Scientist: The target is the cupin domain of an Actinomycetes protein annotated as an (S)-ureidoglycine aminohydrolase: MTTPHPVPAQRDHIEGRNLPPMAMWPAEMMPRPIASNRNAVWYAGEELISCVYEADDGTVAFTDLPYDEHVHILNGRAVLTSSDGRVDTYGPGDWFVAPKGWSGTWEMTGGYRELIVFHAASLVKAAKEWGID

The starting binder is a nanobody, numbered sequentially along its chain: QVQLAETGGGLVQPGGARTLSCAASESIRSISAMGWYRQAPGKPRELVAEISKRGVTVYGDSLKGRFTISRDNAANTVNLQMNNLAPEDTALYYCNARKIIARLTAEYWGQGTQVTVSS

In silico complex, binder last:
């Protein structure tokens, strides 16, 4: 029964330093392959999970997102093309939500780095369905 | 922890064929992607073939249809059929498995199995 305290994100992660390597997306999900990527899970609580993610230039395709993804662009550029053809472009300081059910491509360029937040229960449910402990 | 065990390596004559098999310690239906990589001495490790849990396959650029990756859900293995083998295919072949959801990942490697193509 420990007293909870505020948990800060690490400055070096926010600035793109010391991010741990991340396993690459399945090749089928990358219309334009990303050479490497990195990710730090800086908070994982009962209500939310949050990461700092950084990727080399490339594109990832998503189908029917199982949860909302709240995204804050820290560096580089995101171009999201929804399955109906709508294109949305985001740069540093922009915030957006990729909502549950969204399908499309997510182009990442220019030293792409984001802060991303998930609803914890929804992410855990999806992880269990995909066999991640 | 997913444990991966490769079998099927060994010596083969040029033009020959060989099947590599990778057994996983848990159901392959729950693993986001499995595949084969190879590394020859003094060269970087390279993708040979990958199959997603939905059955979609991707192959390394240089393989030109000589290799086929498949899943055997009953045996819980991912298999690599290699045909028309040449000396340049000599390498240590590794099984790889990845679990990925959103930005949460885990990656697992087998110990590797040697394939040697000799004249």
């Amino acid at each position: 029964m420990t007293t909870p305290h505020p948990v800060p994100a690490q400055r070096d992660h926010i600035e793109g330093r010391n991010l741990p390597p991340m396993a690459m997306w399945p090749a089928e999900m990358m219309p334009r392959p990303i050479a490497s990527n990195r990710n730090a899970v800086w908070y994982a609580g009962e209500e939310l999970i949050s990461c700092v993610y950084e990727a080399d230039d490339g594109t990832v395709a998503f189908t029917d997102l199982p949860y909302d993804e709240h995204v804050h662009i820290l560096n580089g550029r995101a171009v999201l093309t929804s399955s109906d053809g709508r294109v949305d472009t985001y740069g540093p300081g922009d915030w957006f939500v990729a909502p549950k059910g969204w399908s499309g491509t997510w182009e990442m360029t220019g030293g792409y780095r984001e802060l991303i937040v998930f609803h914890a229960a929804s992410l855990v449910k999806a992880a269990k369905e995909w066999g991640i402990d | 922890q997913v444990q991966l065990a490769e079998t099927g390596g060994g010596l083969v004559q040029p033009g020959g064929a060989r099947t590599l098999s990778c057994a996983a310690s848990e159901s392959i239906r729950s693993i986001s992607a499995m595949g084969w990589y190879r590394q020859a001495p003094g060269k970087p490790r390279e993708l040979v073939a990958e199959i997603s849990k939905r059955g979609v396959t991707v192959y390394g650029d240089s393989l030109k249809g000589r290799f086929t990756i498949s899943r055997d859900n009953a045996a819980n293995t991912v298999n690599l059929q290699m045909n028309n083998l040449a000396p340049e295919d000599t390498a240590l072949y590794y099984c790889n498995a990845r679990k990925i959801i959103a930005r949460l990942t885990a990656e697992y490697w087998g110990q590797g199995t040697q394939v040697t193509v000799s004249s």

How does it sit?

Colleague: Every structure and binding verdict here is computed, not measured. CDR2 gathers around the target's helical Ala27 and Glu28. CDR3 runs along the target's Met22 to Pro26 loop, sets Ile101 against the helix bearing target Trp130, and extends Arg103 toward target Glu69 and Glu114.

Scientist: Do Ser30 to Arg and Ile100 to Val give better affinity than the parent sequence has?

Colleague: Yes, better predicted affinity, so both carry forward. In CDR1, Ser30 only grazes the target, whereas the longer arginine hydrogen bonds to the backbone of target Glu129. In CDR3, valine keeps isoleucine's packing on target Trp25 and Pro26 and adds Met29. Either mutation could be responsible.

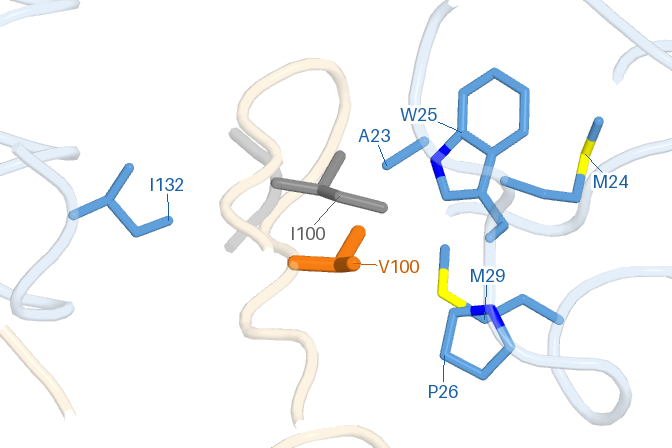
Ile100 to Val near target Trp25, Pro26 and Met29, with the old side chain gray, the new one orange and target residues blue. Throughout, dashed lines are the polar contacts of just the one model drawn; the description keeps to bonds found in a majority of the models.

Scientist: Estimate whether Val56 to Thr with Val100 to Ile improves, impairs or maintains binding.

Colleague: It likely impairs it. Threonine adds a hydrogen bond to target Glu28, which Val56 simply rests against, but restoring isoleucine gives up target Met29. The new bond evidently does not rescue the pair.

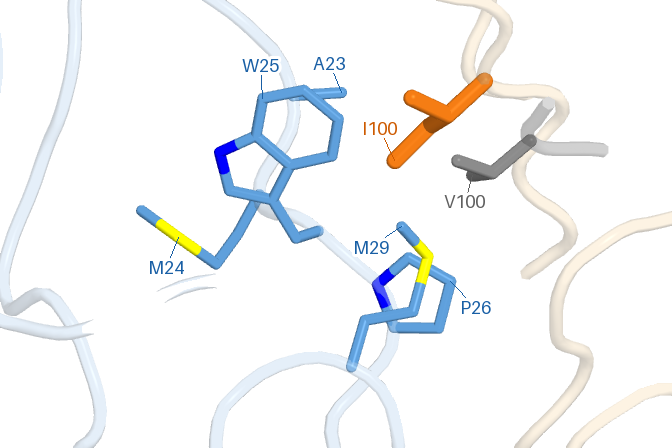
Val100 to Ile beside target Trp25, Pro26 and Met29.

Scientist: Does a mutant with Ser32 to Leu and Arg103 to Leu bind less or more avidly?

Colleague: Far less avidly, by prediction, with no reliable placement on the target. Ser32 only skims target Pro26, but Arg103 forms salt bridges with target Glu69 and Glu114. Leucine cannot pair with acids, a plausible cause, though the CDR1 mutation may contribute.

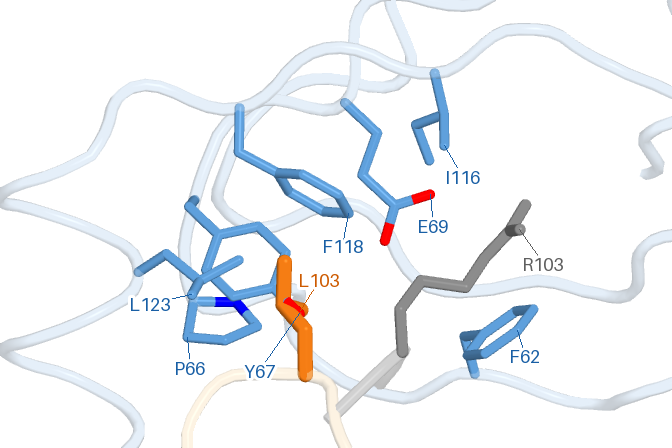
Arg103 to Leu, laid onto the parent's pose, near target Phe62, Glu69 and Phe118.

Scientist: Do Ser52 to Arg and Glu107 to Val strengthen or weaken the complex?

Colleague: They are predicted to weaken it greatly, leaving the pose uncertain. Ser52 hydrogen bonds to target Glu28, while Glu107 just brushes target Ala23. Arginine suits an acid in principle, but may be too long for serine's space.

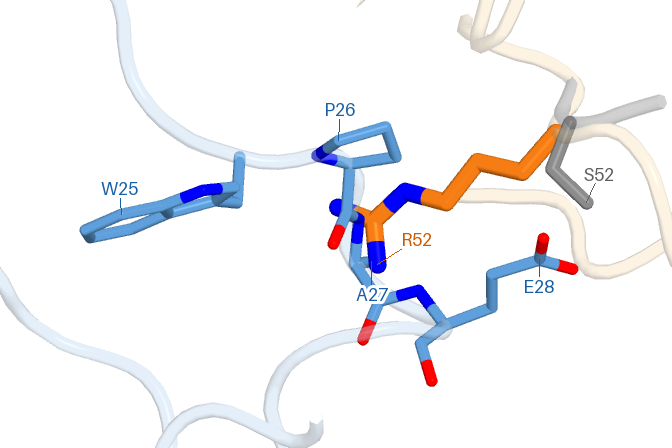
Ser52 to Arg, overlaid on the parent's pose, beside target Ala27 and Glu28.

Scientist: Should I expect Thr105 to Val to leave binding intact, or change it?

Colleague: Expect a change for the better, and valine joins the parent sequence. Threonine makes only glancing contact here, while the similarly shaped valine settles against target Ala23 and Trp25. Closer contact with this loop probably helps, even though Arg30 loses its hydrogen bond.

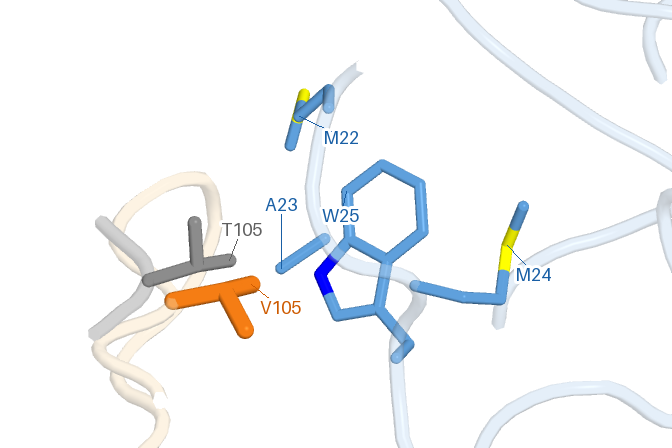
Thr105 to Val beside target Ala23 and Trp25.

Scientist: Characterise the outcome of Arg103 to Val with Val105 to Ser.

Colleague: Severely impaired binding in the prediction. Val103 finds hydrophobic company in target Trp25, Ile116 and Phe118, but gives up the salt bridges. Ser105 trades packing on target Trp25 for a hydrogen bond to the Ala23 backbone. The lost charge is my suspect, though this pair cannot establish that.

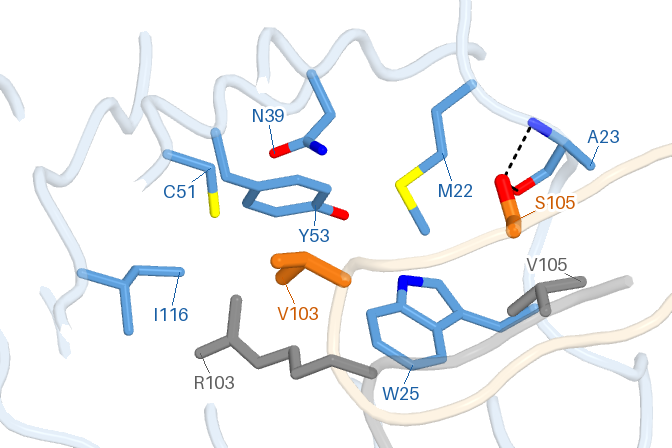
Arg103 to Val and Val105 to Ser among target Ala23, Trp25, Asn39 and Ile116.

Scientist: Do Ala102 to Leu and Leu104 to Ile give better affinity?

Colleague: No, poorer predicted affinity. Leu102 reaches target Leu65 and keeps Tyr67, but loses alanine's backbone hydrogen bond to target Trp25. Ile104 retains target Leu123 and drops Ala127. Neighbouring Arg103 also loses its backbone bond to target Tyr67, so the new shapes may displace the loop.

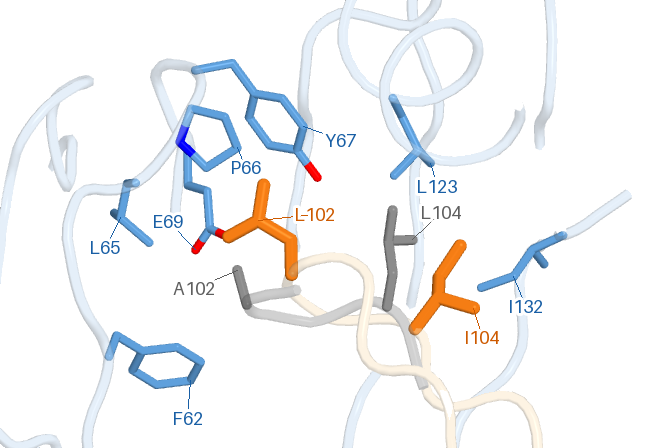
Ala102 to Leu and Leu104 to Ile near target Leu65, Tyr67 and Leu123.

Scientist: What is your estimate for Ala33 to Phe with Arg98 to Thr?

Colleague: It likely impairs binding badly. Phenylalanine extends alanine's contact with target Pro26 to Glu28 and Met29. Threonine, at the base of CDR3, touches target Pro26 but loses arginine's hydrogen bond to the Met24 backbone. Extra packing apparently fails to replace that bond, or the ring itself fits poorly.

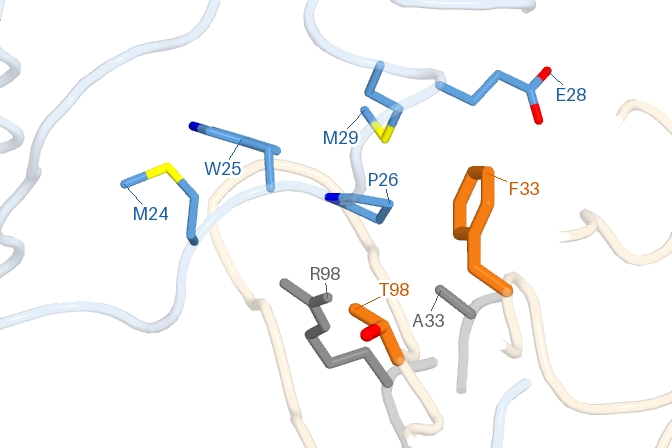
Ala33 to Phe and Arg98 to Thr around target Met24, Pro26 and Glu28.

Scientist: Does the mutant with Ile101 to Met and Arg103 to Tyr bind less or more avidly?

Colleague: Less avidly, as modelled. Flexible methionine keeps target Pro66 and Trp130 and adds Tyr67, Ala126 and Ala127. Tyrosine lies against target Cys51, Ile116 and Phe118, but the salt bridges disappear, which may outweigh those gains.

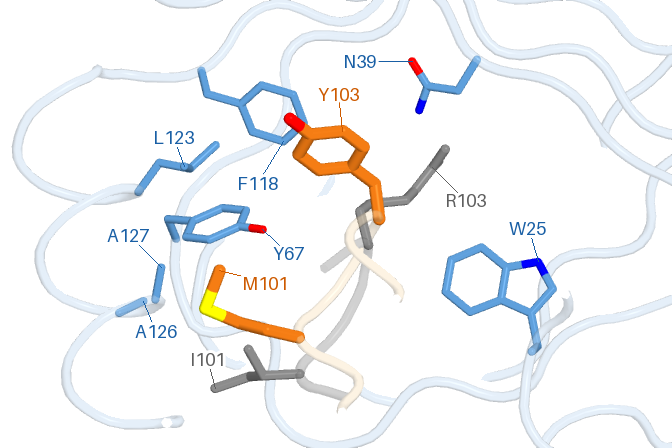
Arg103 to Tyr and Ile101 to Met near target Tyr67, Phe118 and Ala126.

Scientist: Do Arg30 to Lys and Ala33 to Arg strengthen or weaken the complex?

Colleague: They weaken it sharply in the prediction, and no dependable pose emerges. Arg30 now hardly meets target Glu129, so lysine seems the milder swap. Ala33 sits against target Pro26, where a long, charged side chain could crowd the interface.

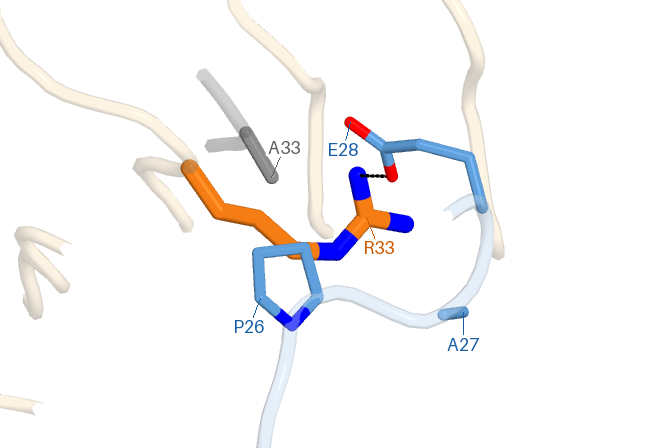
Ala33 to Arg beside target Pro26, Ala27 and Glu28.

Scientist: Should I expect Arg54 to Lys with Val100 to Tyr to leave binding intact?

Colleague: No, expect it to become much worse. Lysine keeps the charge but loses arginine's salt bridge to target Glu28 and makes no lasting contact. Tyrosine retains valine's packing on target Pro26 and Met29 and itself hydrogen bonds to Glu28. It may compete for that acid, but the two effects cannot be separated.

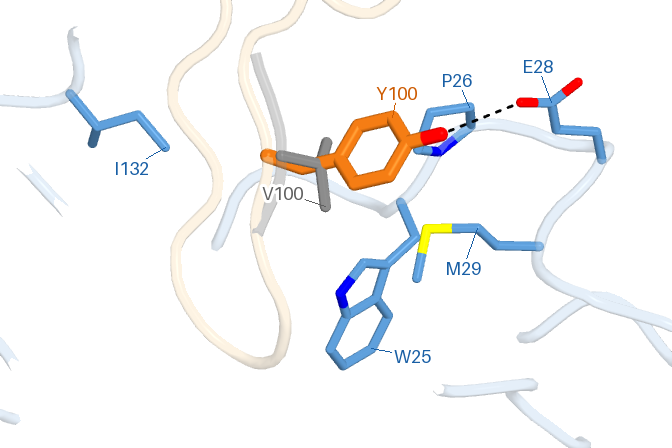
Val100 to Tyr near target Pro26, Glu28 and Met29.

Scientist: Characterise the outcome of Lys53 to Trp with Arg98 to Trp.

Colleague: Heavily impaired predicted binding, without a trustworthy pose. Lys53 only grazes target Trp130, while Arg98 hydrogen bonds to the target's Met24 backbone. A rigid indole probably cannot copy that reach, and either bulky ring might obstruct docking.

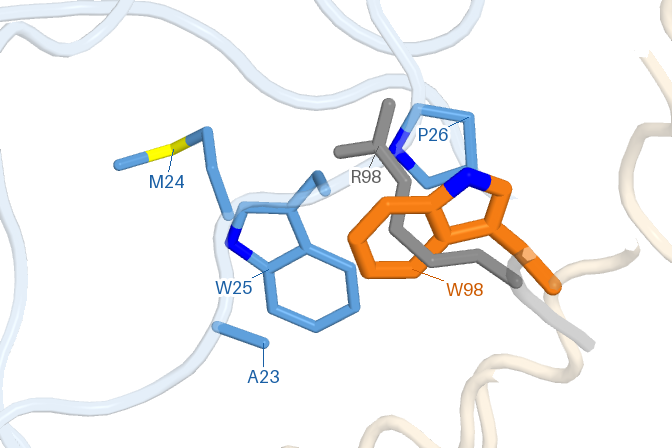
Arg98 to Trp beside target Ala23, Met24 and Trp25.

Scientist: Does Arg103 to Val alone give better affinity?

Colleague: No, poorer computed affinity. Valine still touches target Trp25 and Phe118 and adds Ile116, but loses the salt bridges to Glu69 and Glu114 and the backbone bond to Tyr67. This isolates the position: the pocket is partly hydrophobic, yet seems to want a positive charge too.

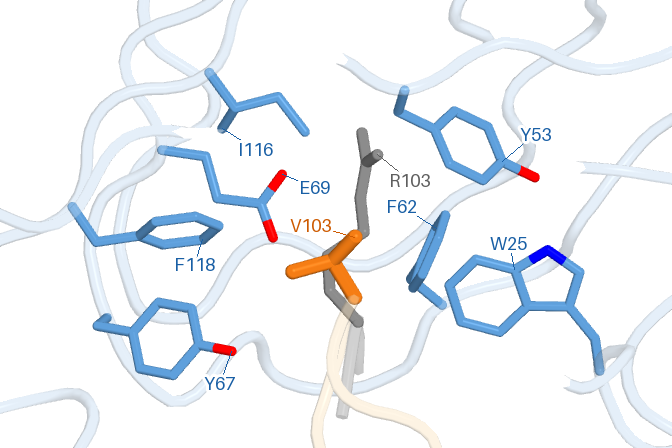
Arg103 to Val among target Trp25, Glu69, Ile116 and Phe118.

Scientist: Estimate the effect of Ile31 to Met with Val105 to Ser.

Colleague: It likely improves binding, and both enter the parent sequence. Neither residue at binder position 31 holds a steady target contact. Ser105 gives up target Trp25 but hydrogen bonds to the Ala23 backbone, while Val100 shifts from target Pro26 and Met29 onto Ala23 and Trp25. Serine also appears in the much poorer mutant lacking Arg103, so its value may depend on context, and methionine could act indirectly.

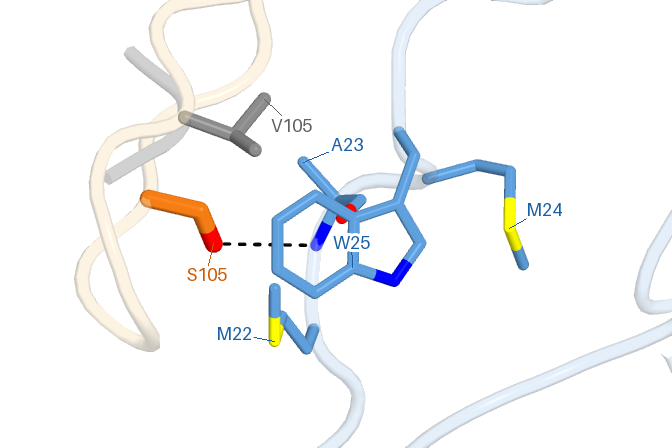
Val105 to Ser along target Met22 to Trp25.

Scientist: Does the Ala102 to Gly mutant bind less or more avidly?

Colleague: Much less avidly, the prediction says. In this parent, alanine nestles against target Tyr67 and Phe118, with a backbone hydrogen bond to Tyr67. Glycine keeps only fleeting contacts, and the salt bridge from Arg54 to target Glu28 goes too. Losing the methyl probably both removes packing and loosens CDR3.

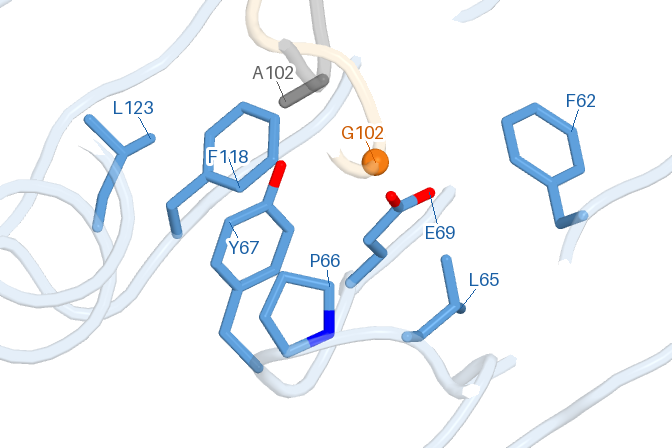
Ala102 to Gly near target Tyr67 and Phe118.

Scientist: Does Val56 to Thr alone strengthen or weaken the complex?

Colleague: It is predicted to weaken it greatly. Threonine rests on target Glu28 as valine does, this time without a hydrogen bond. Around it, CDR2's bonds to Glu28 rearrange, Ser52 losing its hold on the side chain, and Arg98 lets go of the target's Trp25 backbone. A hydroxyl here may disturb that network, though the local contact does not explain so large a loss.

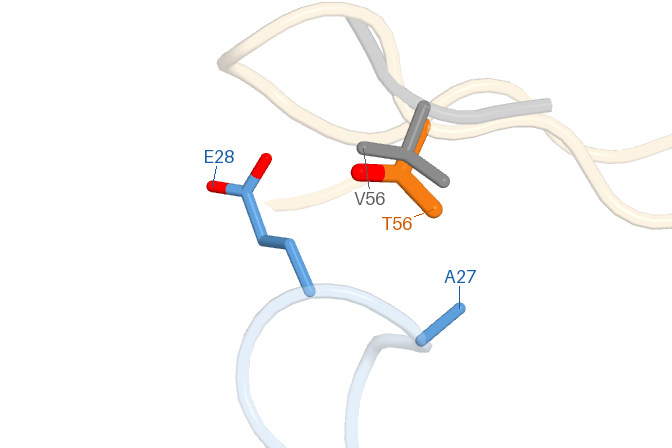
Val56 to Thr beside target Ala27 and Glu28, with the old binder laid onto the new pose.

Scientist: Should I expect Ser52 to Pro with Lys99 to Tyr to change binding?

Colleague: Yes, expect a large change for the worse, with no credible docking. Proline lacks the hydroxyl that Ser52 offers target Glu28, and constrains the backbone. Lys99 lies along target Gly131 and Ile132 and hydrogen bonds to the Gly131 backbone, which tyrosine may not reproduce. Either loss could matter.

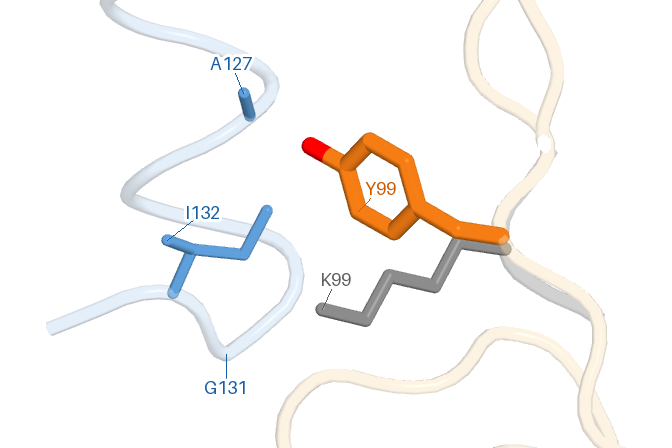
Lys99 to Tyr near target Ala127, Gly131 and Ile132.

Scientist: Which design comes out best overall?

Colleague: The one carrying Ser30 to Arg, Ile31 to Met, Ile100 to Val and Thr105 to Ser. It has a confidently modelled interface and is predicted to bind far better than the start: QVQLAETGGGLVQPGGARTLSCAASESIRRMSAMGWYRQAPGKPRELVAEISKRGVTVYGDSLKGRFTISRDNAANTVNLQMNNLAPEDTALYYCNARKVIARLSAEYWGQGTQVTVSS

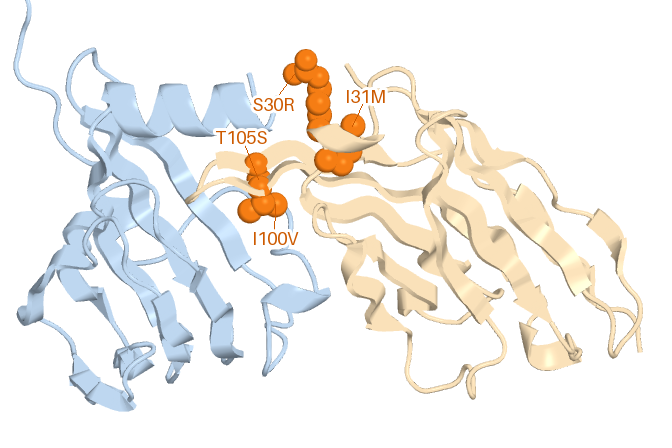
The final complex, with the target pale blue, the binder pale orange and side chains that differ from the start as orange spheres.

Scientist: So what does this target want from a binder?

Colleague: The predictions favor Arg103 reaching target Glu69 and Glu114 through a hydrophobic pocket, Ala102 against target Tyr67 and Phe118, and nonpolar Val56 beside target Glu28. Single mutations support each of those.

With less certainty, they favor Ser52 and Arg54 bonding to target Glu28, Arg98 and Lys99 holding the target's backbone, and hydrophobic Ile101 and Leu104 on the helix from target Leu123 to Trp130. Along the target's Ala23 to Pro26 loop, they prefer compact residues: Ala33, Val100, and valine or serine at 105.

They argue against an uncharged residue at binder position 103, glycine at 102 and threonine at 56. Bulk at 33, 52 or 102 and replacement of Arg98 also look unfavorable, though those appear only in paired mutations. Extra packing repeatedly fails to yield better predicted binding when a salt bridge or backbone hydrogen bond is lost with it.